# Nanobody substitutions against the sorting nexin-30 PX domain

The target is the PX domain of sorting nexin-30 from Danio rerio.

Target sequence: RDLFVTVDDPKKHVSTMETYITYRVCTKTTRTEFDLPEYSVRRRYQDFDWLRIKLEDSQPTHLIPPLPEKFVMKGVVDRFSEEFVETRRKALDKFLKRVADHPVLSFNEHFNAFLSAKDLNK

Starting nanobody (VHH), numbered sequentially along the chain: QVQLVESGGGLVQAGGSLRLSCAASGRTFGIFALAWFRRAPGKEREFVAAIERLLGSIYYTDSVKGRFTISRDHAKNTVSLQMNSLRPEDTAVYYCAAARDPPFTESEVASWGQGTRVTVSA

Folding the sequences together gives this model.
């Protein structure tokens, strides 16, 4: 295996305009299209959604299967609760590992940028 | 411009079922999470269910657990809410909602439908 990815270390960011979570995306690779053997970048949920859209556009005859998980929101819904954030982190980690294991999608230019670029230019 | 059109509301006896449908126009379906909210008489609009785009994860408010099922039809650009075992407290105007991240509060919604009335008689 020449490409390893992990999604960990969620962090909450608060501003006057929005509150959101970022996740650390770590990559270890021996693939030559990467300049470095390791990368660590921070990505938010919308960045993963951007990546999925780009992957779908590049493979219009293939759908990236969703990983449907059913969640029951108890009481007042809090997208920033520890339980919600950890559940989402696990799902994002699983999604990213599926892309990394895919024989075609793992070589996609947008996936490379998602793993390595300091800032995504969308 | 995002447009959402709900249908399927009506009058039903307690214990009965209804299926709500929401048609989304344009490119909204491909880049947004879709959700159902409801407004009961004298109450604020509350989250009922959502299905996200990226992971296909499904979220329900606790009070509808096991009775309501949200589903998405990508070919028809629709989201549906199957409502079983209806109770008088489910009486509300039901709204289709769209947002980039699954919305759990009114303030997170980017676009609303006009609503469809559901009345559950004892």
């Amino acid at each position: 295996r020449d490409l390893f990815v992990t999604v960990d270390d969620p962090k909450k960011h608060v501003s006057t305009m929005e509150t959101y979570i970022t996740y650390r995306v770590c990559t270890k690779t021996t693939r030559t299209e990467f300049d470095l053997p390791e990368y660590s970048v921070r990505r938010r949920y919308q960045d993963f959604d951007w990546l999925r859209i780009k992957l779908e556009d590049s493979q219009p005859t293939h759908l990236i299967p969703p990983l449907p998980e059913k969640f029951v929101m108890k009481g007042v819904v809090d997208r920033f609760s520890e339980e919600f954030v950890e559940t989402r982190r696990k799902a994002l980690d699983k999604f990213l590992k599926r892309v990394a294991d895919h024989p075609v999608l793992s070589f996609n230019e947008h996936f490379n940028a998602f793993l390595s670029a300091k800032d995504l230019n969308k | 411009q995002v447009q959402l059109v709900e249908s399927g509301g009506g009058l039903v006896q307690a214990g009965g079922s209804l299926r709500l449908s929401c048609a989304a126009s344009g490119r909204t379906f491909g880049i947004f999470a879709l959700a159902w909210f409801r407004r009961a008489p004298g109450k604020e609009r509350e989250f009922v269910a959502a299905i996200e785009r990226l992971l296909g994860s499904i979220y329900y408010t606790d009070s509808v657990k096991g009775r309501f099922t949200i589903s998405r039809d990508h070919a028809k650009n629709t989201v549906s809410l199957q409502m079983n075992s209806l109770r008088p407290e489910d009486t509300a105007v039901y709204y289709c909602a769209a947002a980039r991240d699954p919305p759990f509060t009114e303030s997170e919604v980017a676009s609303w439908g006009q609503g469809t009335r559901v009345t559950v008689s004892a």

All structures and binding outcomes described here are computed predictions, and none comes from an assay.

## The CDR loops

The first mutant carries P103→E, which replaces a rigid proline in the binder's CDR3 with a flexible acid. The starting nanobody has no reliable placement on the target, so P103 has no contacts to assign. Computed binding goes down. The mutant cannot be placed reliably either, which leaves the drop unexplained, and the starting sequence remains the working design.

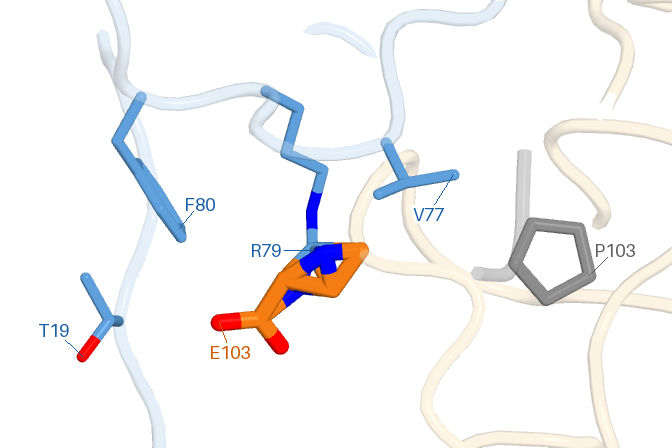
P103→E with the old binder laid onto the new pose, showing the old side chain in gray, the new one in orange and target residues T19, V77, R79 and F80 in blue. Only one of the repeated predictions is pictured each time, with dashes for its possible hydrogen bonds; the text counts only contacts that most of the models share.

R53→F and S57→R together move a positive charge along CDR2 and add an aromatic ring. Neither old residue has a known partner. The pair is inferior by the score. Its pose is still uncertain, and the effects of the two substitutions cannot be separated.

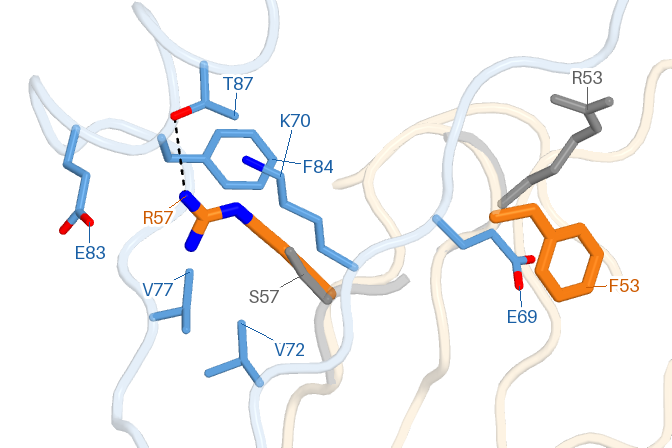
R53→F and S57→R, with the old binder laid onto the new pose, near target E69, K70, V72, E83 and F84.

Another CDR2 pair, R53→E and G56→W, reverses a charge and puts a bulky ring in place of glycine, again at positions without established contacts. Computed binding falls. No trustworthy binding mode emerges to show why, and both substitutions are dropped.

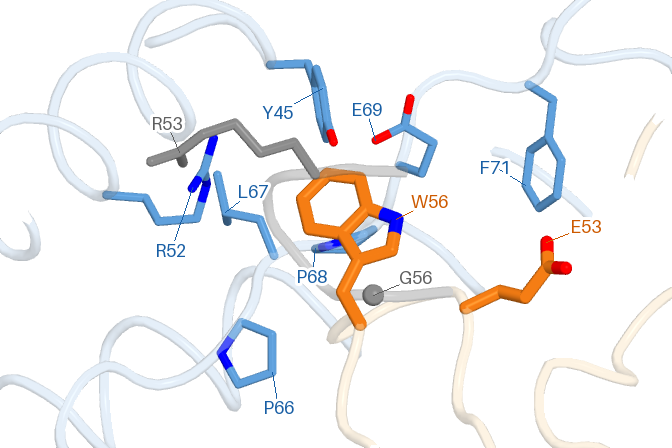
R53→E and G56→W, with target Y45, R52, L67, E69 and F71.

In CDR3, E108→D shortens an acidic side chain whose partners are undefined at this stage. This mutant is inferior by the score to the working design. The charge is preserved, but the model is too uncertain to say whether the shorter reach is responsible.

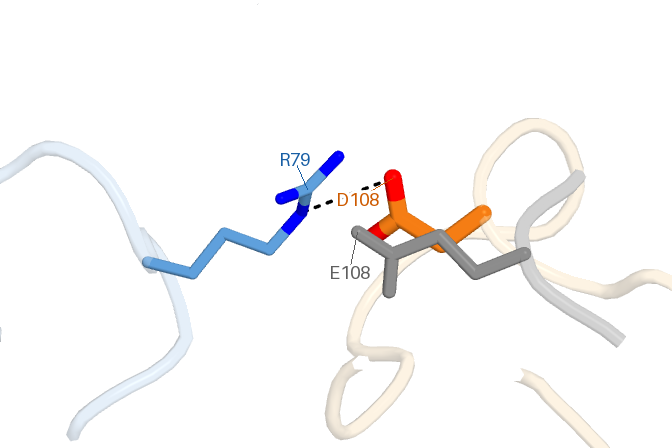
E108→D, shown with target R79.

T28→R in CDR1 and S57→F in CDR2 replace small hydroxyl-bearing residues, neither with assignable contacts. Computed binding goes up sharply, and the nanobody now takes a well-defined pose. Binder R28 forms salt bridges with target E56 and D57, while binder F57 lies against target F71, M73, T87, R88 and A91.

Both pairings make chemical sense: arginine complements an acidic stretch of helix, and phenylalanine covers a largely nonpolar patch where a strand meets a helix. Because they arrive together, neither can take the credit alone. Both enter the working design.

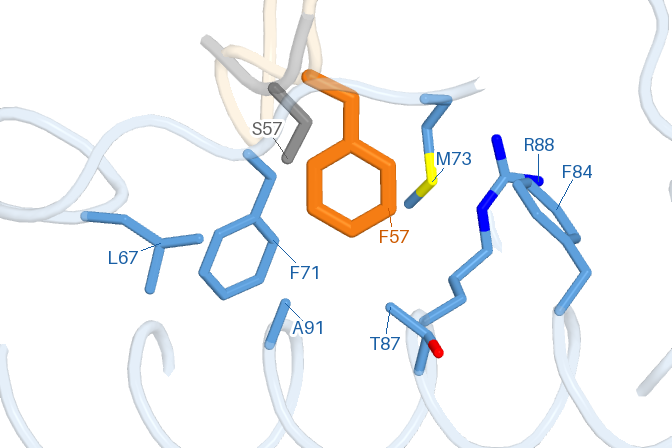
S57→F among target L67, F71, M73, F84, T87, R88 and A91.

## The strand edge and the R79 loop

I58→D puts an acid at a CDR2 position whose backbone hydrogen-bonds to the backbone of target F71 and M73. Computed binding is essentially unchanged. D58 makes a salt bridge with target K70, but the backbone pairing no longer appears. Elsewhere, binder F47 meets target M73, binder E52 meets target Y45, and binder L55 meets target L67. The gains may simply offset the lost pairing, and I58 stays.

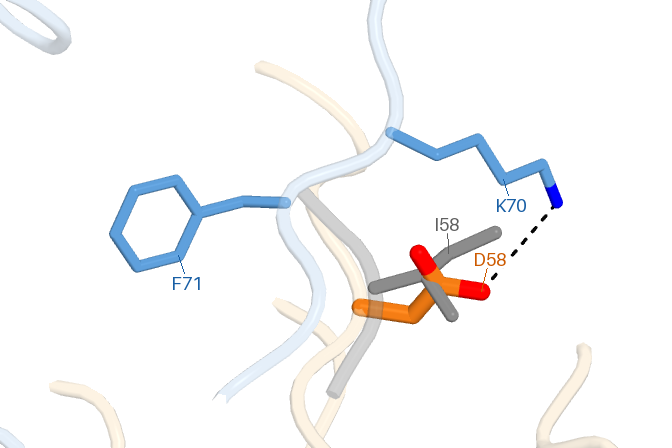
I58→D beside target K70 and F71.

I58→Y tries an aromatic ring at the same strand-pairing position. The mutant is level with the working design by the score. Y58 keeps the backbone bonds and rests against target K70 and V72. Among other shifts, binder R27 gains a salt bridge to target E56, while binder R28 loses its bridge to target D57. With isoleucine, aspartate and tyrosine all faring alike, this position seems to ask little of its side chain. The tyrosine is not kept.

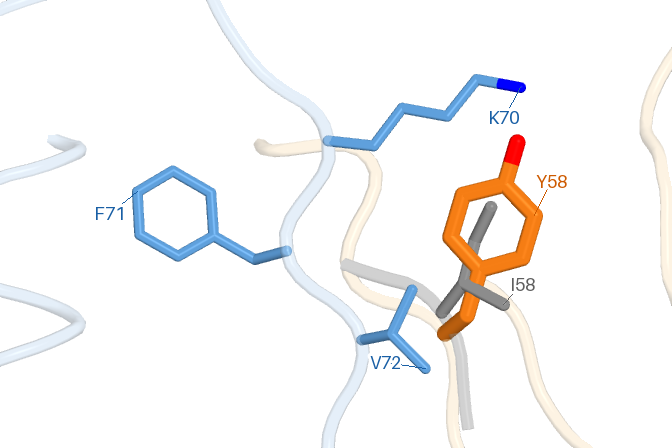
I58→Y beside target K70, F71 and V72.

D101→N removes the charge from a CDR3 residue that lies against target R79. Computed binding holds steady. N101 still touches R79, and small contacts reshuffle: binder P103 picks up target V76, for example, while binder F104 leaves target V77. A negative charge appears dispensable here despite the neighboring arginine. The working design retains D101.

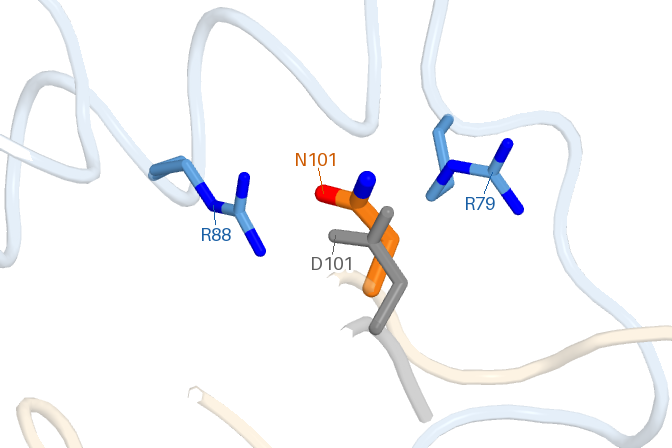
D101→N, with target R79 and R88.

## The helical surface around target Y45

L55→M exchanges a branched hydrophobic side chain in CDR2 for a longer, more flexible one. The leucine nestles against target Y45, A91 and L92. The modelled interface deteriorates severely, and the nanobody no longer has a dependable pose. Since methionine is also nonpolar, the likely lesson is that this site needs leucine's shape as well as its hydrophobicity. L55 is retained.

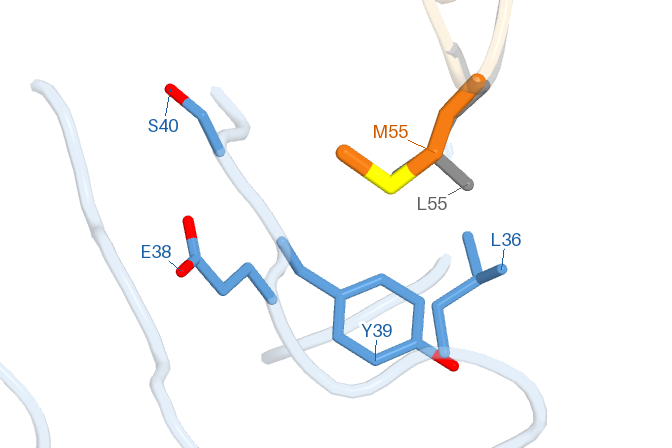
L55→M with the old binder laid onto the new pose, alongside target L36, E38, Y39 and S40.

Next door, L54→D places a charge where the binder's leucine contacts target Y45, F48, D49, R52 and F95, with a backbone hydrogen bond to R52. Computed binding goes down steeply. The mutant cannot be positioned with confidence, so the reason must be inferred from the old contacts. Aspartate would give up nonpolar packing, shed water among aromatic rings and sit near the like charge of target D49. The leucine stays.

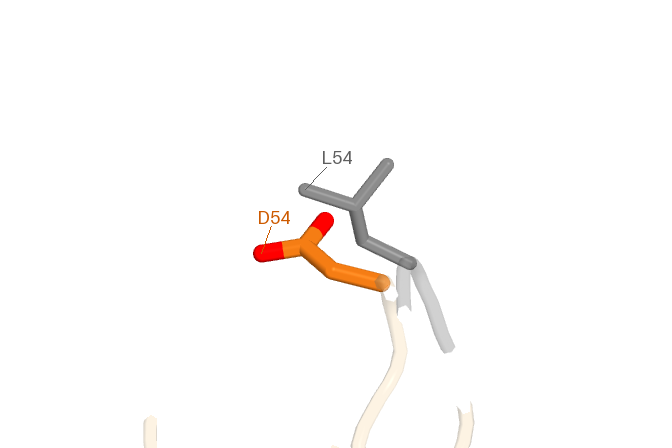
L54→D with the old binder laid onto the new pose, and no target residue near enough to draw.

E52→Y replaces a binder glutamate that hydrogen-bonds to target Y45 and forms a salt bridge with target R88. The result is far inferior by the score, and the defined pose disappears. Tyrosine lacks the charge, and its ring may be too bulky for this polar spot, although the mutant cannot distinguish these causes. E52 remains in place.

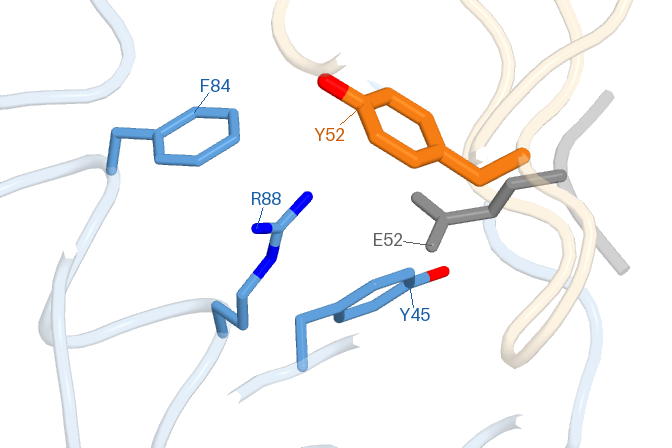
E52→Y, with target Y45, F84 and R88.

## CDR3 and its base

D101→Q returns to the binder residue lying against target R79, this time with a longer neutral amide. The modelled interface is neither better nor worse overall. Q101 reaches target Y45 and hydrogen-bonds to target R79 and R88. Meanwhile, binder R53 comes close to the like charge of target R52, and binder R28 loses its bridge to target D57, which may cancel any local gain. Aspartate, asparagine and glutamine all appear acceptable, and D101 is carried on.

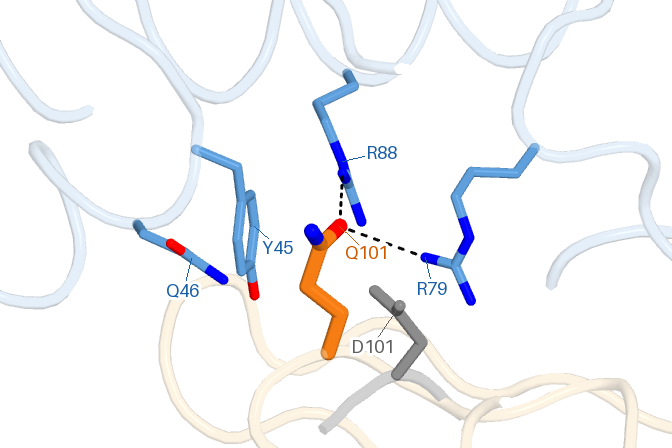
D101→Q among target Y45, Q46, R79 and R88.

A99→V adds a branched side chain near the start of CDR3, where the alanine makes no consistent contact with the target. Computed binding goes up by a large margin. Valine makes no lasting contact either. Binder P102 now touches target R79, while binder F32 loses target Q46 and D49, and binder E52 loses its salt bridge to target R88.

These contacts do not explain the gain. One possibility is that valine fills space within the nanobody and steadies the loop. V99 joins the working design.

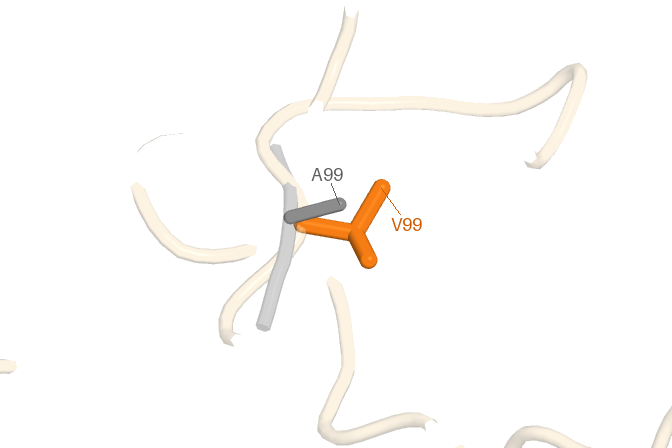
A99→V, with no target residue close enough to be shown.

## CDR1 along the target's Y45 to D57 stretch

F29→Y adds a hydroxyl to a binder ring that rests on target W50. Computed binding stays about where it is. Y29 keeps that contact and also touches target I53, and CDR2 makes new contacts with target L67 and E69. The shared aromatic ring probably supplies what this site needs, and the added contacts bring no clear predicted benefit. F29 is kept.

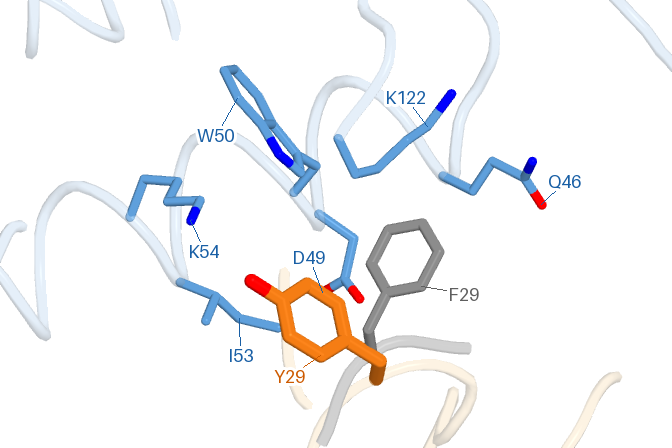
F29→Y, with target Q46, D49, W50, I53, K54 and K122.

F32→L puts a smaller aliphatic side chain in place of a binder ring that now touches only target Y45. The modelled interface improves. L32 fits against target Y45, Q46 and D49. The salt bridge from binder E52 to target R88 returns, and binder E108 gains one with target R79, although binder P102 no longer packs against that arginine. Leucine may follow the helix surface more closely than the flat ring, letting nearby charges pair up. The substitution is adopted.

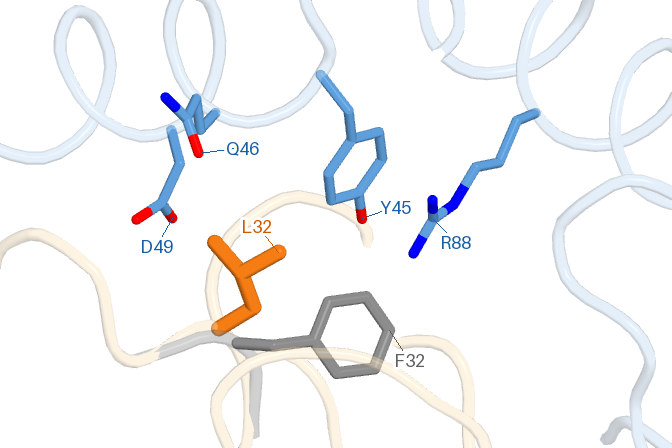
F32→L against target Y45, Q46, D49 and R88.

## The interface as a whole

The best design of the run combines T28→R, F32→L, S57→F and A99→V. It is far superior to the starting nanobody by the score, and its interface is predicted with confidence.

Final sequence: QVQLVESGGGLVQAGGSLRLSCAASGRRFGILALAWFRRAPGKEREFVAAIERLLGFIYYTDSVKGRFTISRDHAKNTVSLQMNSLRPEDTAVYYCAAVRDPPFTESEVASWGQGTRVTVSA

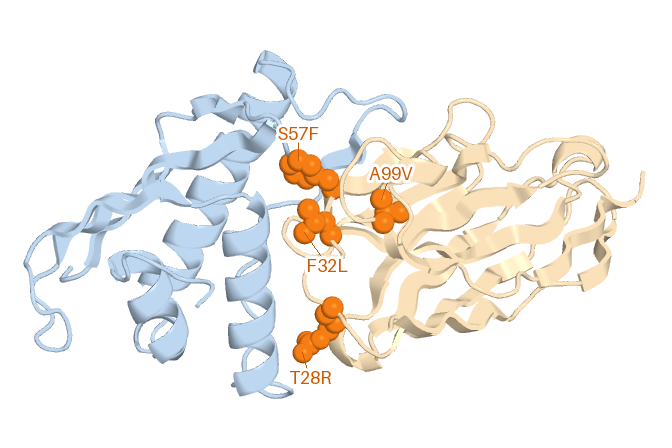
The whole final complex, with the target in pale blue, the binder in pale orange and the side chains that differ from the start as orange spheres.

The predictions favor a binder whose CDR2 supplies a hydrophobic center. Leucines at 54 and 55 cover the helical surface around target Y45, and phenylalanine at 57 spans the patch from target F71 and M73 to A91. Beside them, binder E52 engages target Y45 and R88, and binder R53 pairs with target D49. Position 58 pairs with the target strand through its backbone and accepts varied side chains.

Around this center, the models favor an aromatic residue at binder position 29 against target W50, leucine over phenylalanine at 32, and valine over alanine at 99, even without direct contact. Complementary charges complete the interface: binder R28, introduced only together with F57, faces target D57, while binder D101 and E108 face target R79. Neutral amides serve about as well at 101.

The changes to avoid most, according to the predictions, are methionine at 55, an acid at 54 and tyrosine at 52, each of which is enough to cost the nanobody its defined pose.